A phenylalanine in a loop is the most distinctive residue of this site on DNA polymerase III subunit alpha from Chitinophagaceae, offering an aromatic ring beside strands of mixed hydrophobic and charged character. The starting design is an 82-residue minibinder. All structures and changes in binding described here are computed from modelled interfaces, not measured.

Target sequence: MQKKNQPALHQATSLFREEPVEIKLPPLHDDPLDDLYDQMEILGFTLTNPFEMVDDDPAGYTPASEFVDNIGKTITVLAYYIARKGVVTKNRDQMFFGTFVDSRLDWIDTVHFPESARDYPLHSGGFYRITGKVTDDFGVYSLEANKMMRVGYKPRSYDKP

Starting binder: SELLEFYESLLENPEVSPKVKNVVRALIEELKAQGEDDPDVQLKTFAKLGRFMQFNYYRRGDKDVEPALKAFEKEFGVDFSQ

In silico complex, binder last:
Amino acid sequence: MQKKNQPALHQATSLFREEPVEIKLPPLHDDPLDDLYDQMEILGFTLTNPFEMVDDDPAGYTPASEFVDNIGKTITVLAYYIARKGVVTKNRDQMFFGTFVDSRLDWIDTVHFPESARDYPLHSGGFYRITGKVTDDFGVYSLEANKMMRVGYKPRSYDKP
Amino acid sequence: SELLEFYESLLENPEVSPKVKNVVRALIEELKAQGEDDPDVQLKTFAKLGRFMQFNYYRRGDKDVEPALKAFEKEFGVDFSQ
């Protein structure tokens, strides 16, 4: 008997126990266009707001729900990185579209044009402070990022003297 | 311009939905009105189309944008490694 253990919840009518199969998972983030936020929900992250760990105060920043009131203005958000999608322009410059959530777990969508993408690369998970201009294009609100910096996590209690 | 040629190819593609074609027509008008060869105007229309398709496909589940999204990804490199 056989065979790899399927993760289907309603399967196991077999009388004998097979040893658990060690599943070799692909990298923790799915390739290529899967929404990392959906993976976070599947893994239970929606039950724990990651902003409890950020070393900054969300109250000092514009929430995504207020983008509609700030169209055309430059604002700063405190955001948790979900995903990026890189594209190459006709001039062969690289830019990317970013996907984040704010402390209310509302989506923040960003555009990083080539100069901004070069000056403020987005390669690792975590929290970011992002400054940019709010746009409304065909019902899609976006933040055109012109400055971005990584924000750390609160110190853990056992790391303090 | 190569960007304008791409936008016009989307209008000629029968698989591209009327919703996306309406957006593309608006972007062509913007490009022509503000500077067809201006790199900043080109980048602006480009980002609007890319974000529109990504939001509708991945957040709204609108499969009707998929032919245009695939054409966009084919025309302009895509970095899915991150």

The binder surrounds that ring, target F138, with V23, A26 and L27 from helix 2 and K48 and F52 from helix 3. Helix 3 also crosses the target's strands, while helix 4 and the tail lie along target K85 to K90. Each trial mutates the parent, the best design so far.

The first trial is K44->R + F52->R + Q82->M. F52 rests against target F138, whereas K44 and Q82 only graze target F113 and R84. The calculation strongly disfavors the variant and finds no reliable binding mode. A charge replacing an aromatic contact is a plausible cause, though the three mutations are not separated.

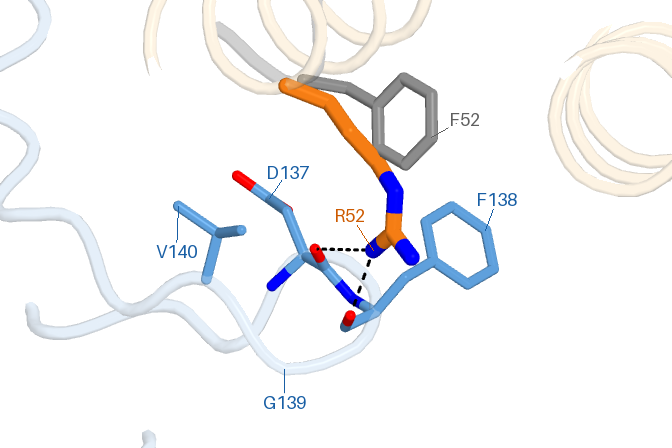
F52->R near target D137, F138 and V140, with the old side chain gray, the new one orange and target residues blue. Each close-up shows one of several predicted models, with close polar atoms joined by dashes; the discussion ignores those that don't recur across predictions.

The second trial, F52->L, changes only that neighbor of target F138. It comes out far behind in the prediction. Leucine still touches the ring, and the binder gains contacts with target F97, G86 and V88 while loosening its hold on K90. Hydrophobicity alone seems insufficient here, perhaps because leucine lacks the broad aromatic face.

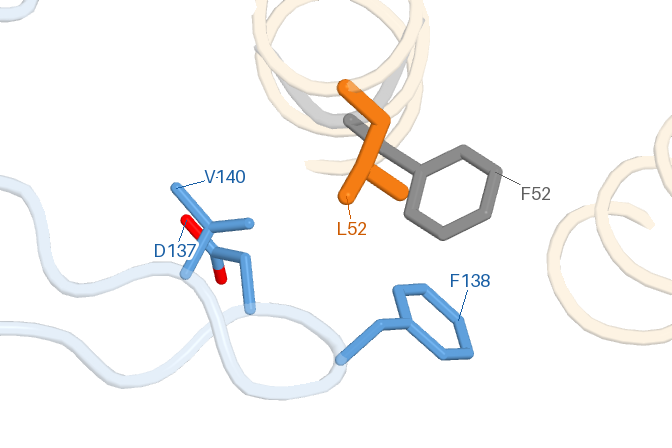
F52->L beside target D137, F138 and V140.

In K48->Y + F76->M, the original lysine lies against target F138 and forms a salt bridge with D137, and F76 contacts target K90. The pair is much inferior by the score and has no dependable pose. Tyrosine cannot keep the salt bridge, but either mutation could be responsible.

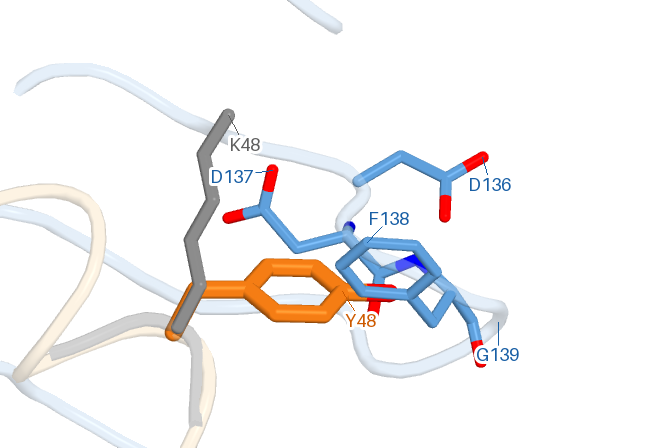
K48->Y near target D137 and F138, overlaid on the parent's pose.

The fourth trial is L27->I + R59->T. L27 touches target F138, and R59 lies on target W107 while pairing with D109. This variant falls far behind in the prediction, and its placement is uncertain. Threonine has neither arginine's reach nor its charge, although isoleucine's branching may also matter.

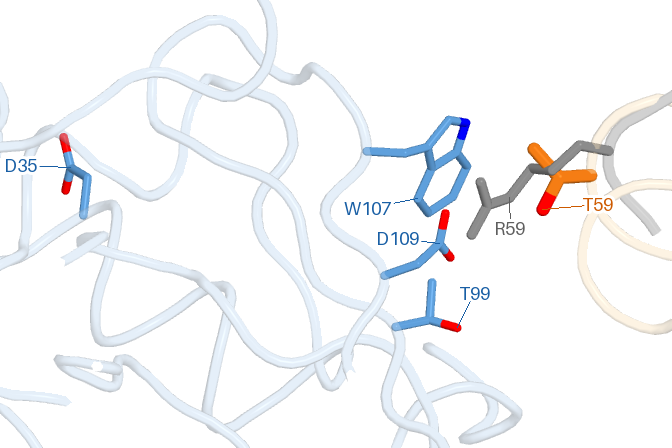
R59->T near target W107 and D109.

A47->E + R51->E + F52->R alters the middle of helix 3. A47 meets target F113 and F52 meets target F138. R51 contacts target F97 and V140, hydrogen-bonds to the backbone of G98 and T110, and forms a salt bridge with D109. The combination is heavily disfavored by the calculation, with no credible pose. It probably puts too much charge against hydrophobic surface, including an acid near target D109.

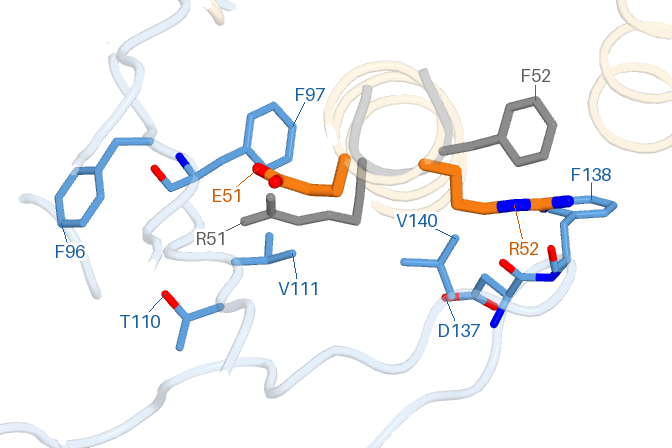
R51->E + F52->R near target F97, V111 and F138, overlaid on the parent's pose.

The sixth trial, R51->L, replaces that same arginine, with its salt bridge and backbone hydrogen bonds. It comes out ahead in the prediction and becomes the parent. Leucine nestles against target F97 and V111, and binder F46 gains a contact with F97, although helix 4 loses its contacts with target K90. Nonpolar packing here apparently outweighs the polar bonds, which may not repay the cost of burying a charge.

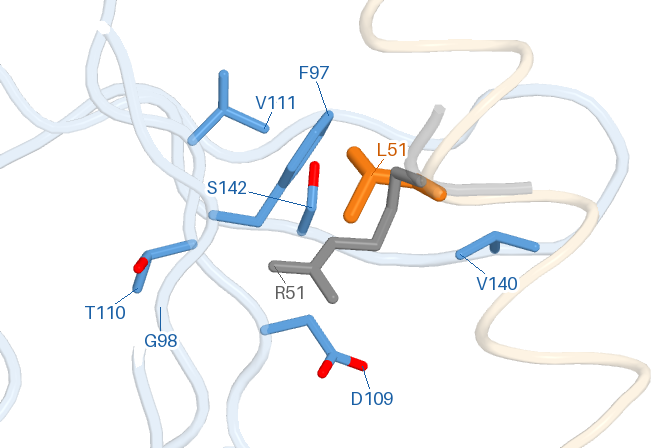
R51->L among target F97, D109, V111 and S142.

Next comes P39->E + R60->Q. P39 has no lasting contact, and R60 hydrogen-bonds to the backbone of target G139. The pair is superior by the score and is carried forward. E39 hydrogen-bonds to target N91 despite the like charge of D93 nearby, Q60 makes no consistent contact, and binder Q54 gains a hydrogen bond to target D109. The new bonds may explain the gain, but neither mutation is tested alone.

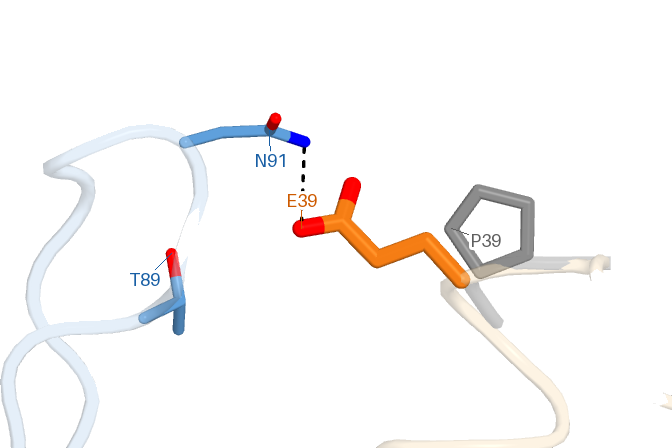
P39->E beside target T89 and N91.

The eighth trial, A26->D + V78->I, changes an alanine touching target F138 and a tail valine touching target K85 and V87. The calculation strongly disfavors it and cannot place it with confidence. An acid beside the ring and extra bulk in the tail are both possible causes.

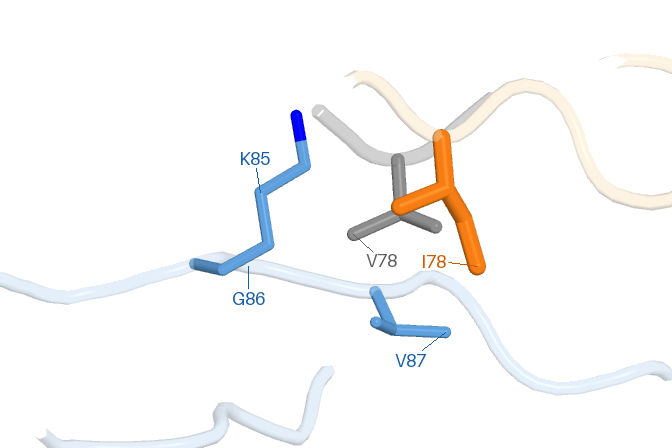
V78->I near target K85, G86 and V87.

A26->D is then tried alone, at the same contact with target F138. The prediction is essentially level, and the parent stays. Aspartate still touches the ring, while a salt bridge between binder K44 and target E144 disappears. The acid by itself therefore does not account for the preceding result.

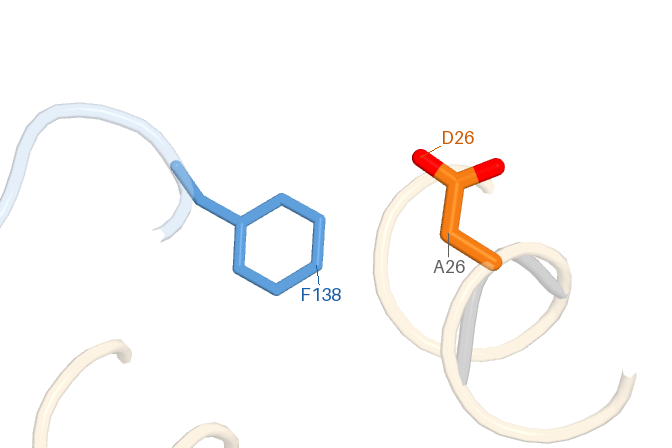
A26->D beside target F138.

T45->V + V78->I combines a position with no regular target contact and the valine on target K85 and V87. It is about equal by the score and is not retained. V45 stays out of contact, I78 additionally reaches target F97, and binder K48 leaves target F138. Isoleucine thus appears tolerated, and the contacts leave the eighth trial unexplained.

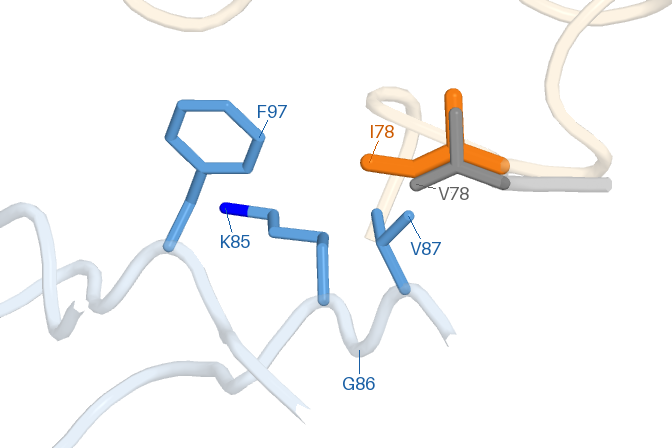
V78->I against target K85, V87 and F97.

R59->M + V78->Y replaces the arginine on target W107 and D109 along with the same tail valine. The variant comes out far behind in the prediction, without a trustworthy pose. Methionine forfeits the salt bridge, as threonine did, and tyrosine may be too large for the tail position.

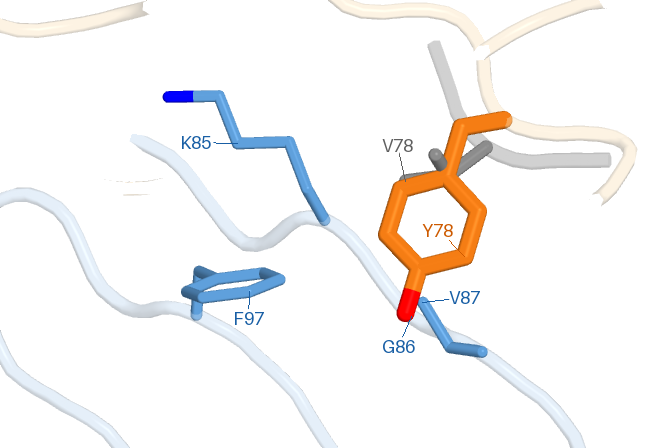
V78->Y near target K85, V87 and F97, overlaid on the parent's pose.

The twelfth trial is F80->M, at a tail residue lying against target K85 and F97. It is inferior by the score. Methionine touches target R84 and K85 instead of F97. Binder F46 and A47 also lose F97, and Q54 loses its bond to target D109, despite a new backbone bond from F76 to target V88. The F80 ring may help organize the packing around target F97.

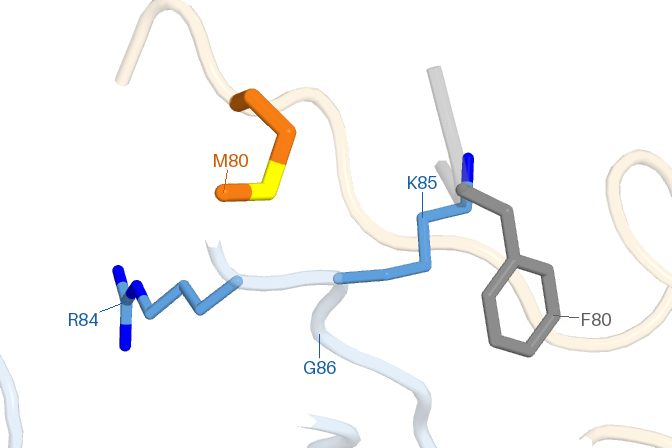
F80->M near target R84, K85 and G86, with the parent overlaid on the new pose.

In V23->I + F46->Q + F80->L, V23 originally contacts target F138, F46 covers target V87, M95 and F97, and F80 meets target K85 and F97. The set is sharply disfavored by the calculation, and no convincing pose emerges. Removing both rings from target F97, one for a polar amide, is a likely explanation.

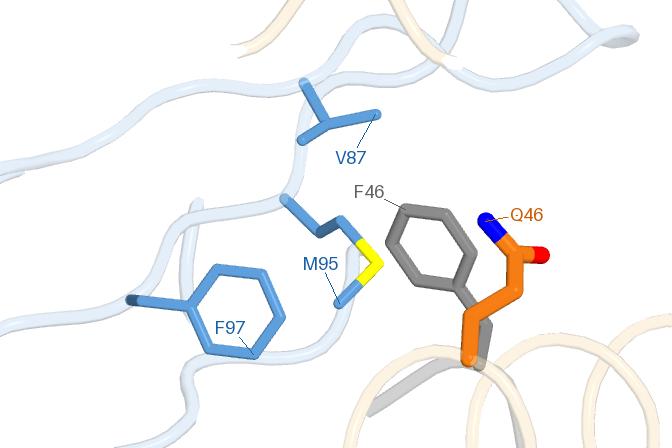
F46->Q near target V87, M95 and F97, overlaid on the parent's pose.

The fourteenth trial is G50->A + Q54->K + Q82->N. G50 brushes target F97, Q54 hydrogen-bonds to target D109, and Q82 skims target A83 and K85. In the prediction it trails far behind. The binder adopts a different pose, with A50 on target I82 and W107, K54 bonded to the backbone of I82, and N82 grazing target Y81, H123 and G125. Perhaps the added methyl at position 50 crowds the original fit.

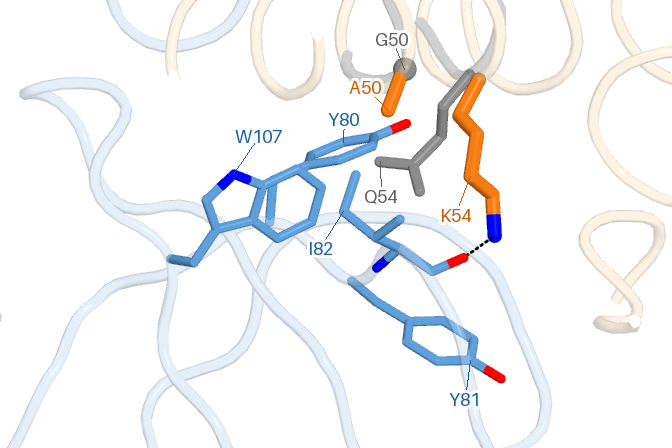
Q54->K + G50->A near target Y81, I82 and W107, with the parent overlaid on the new pose.

Q54->K + F55->G + V78->I changes the glutamine bonded to target D109, a ring resting on target V140, and the valine on target K85 and V87. The calculation favors it, making it the new parent. K54 forms a salt bridge with target D109 and hydrogen-bonds to T99 and the backbone of G98. G55 only brushes target V140, I78 reaches target F97, and E39 gains a bond to target T89, while salt bridges to target D137 and E144 are lost. Lysine may succeed here because the pose is preserved, possibly helped by the smaller neighbor, but no mutation can take sole credit.

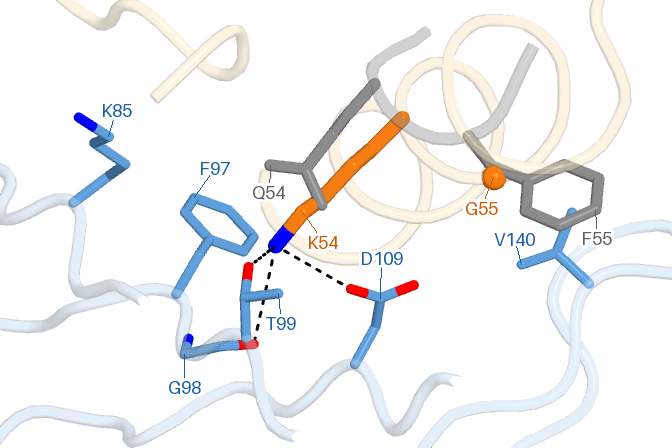
Q54->K + F55->G near target G98, T99, D109 and V140.

This is the best design overall. It carries P39->E + R51->L + Q54->K + F55->G + R60->Q + V78->I, has a confidently predicted interface, and is far superior to the start by the score.

Final binder: SELLEFYESLLENPEVSPKVKNVVRALIEELKAQGEDDEDVQLKTFAKLGLFMKGNYYRQGDKDVEPALKAFEKEFGIDFSQ

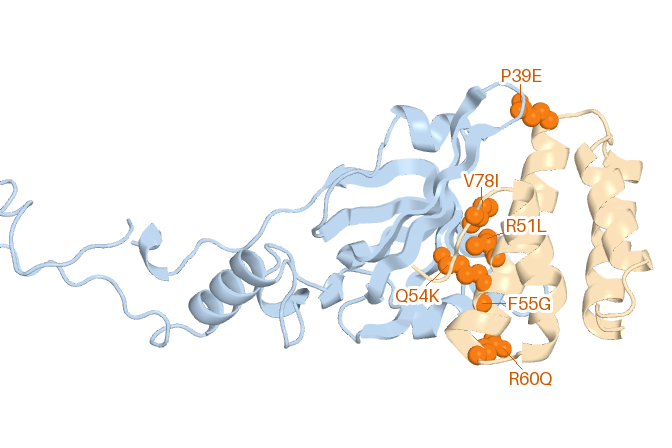
The final complex, with the target pale blue, the binder pale orange and the mutated side chains as orange spheres.

The predictions favor a binder that covers two hydrophobic regions. Target F138 is met by binder V23, A26 and L27, and by F52, where phenylalanine is preferred to leucine. Around target F97, the single mutations support leucine at binder position 51 and phenylalanine at 80, with F46 and I78 adding contacts and L43 and A47 covering nearby target F113. Polar groups appear best placed around this core, with binder K54 and R59 facing target D109 and E39 facing target T89 and N91, although that evidence comes from combined mutations. The predictions argue against charge at binder position 51 and against removing the rings at 52 or 80. More tentatively, they discourage losing F46 or R59, enlarging G50, or placing a bulky aromatic at 78.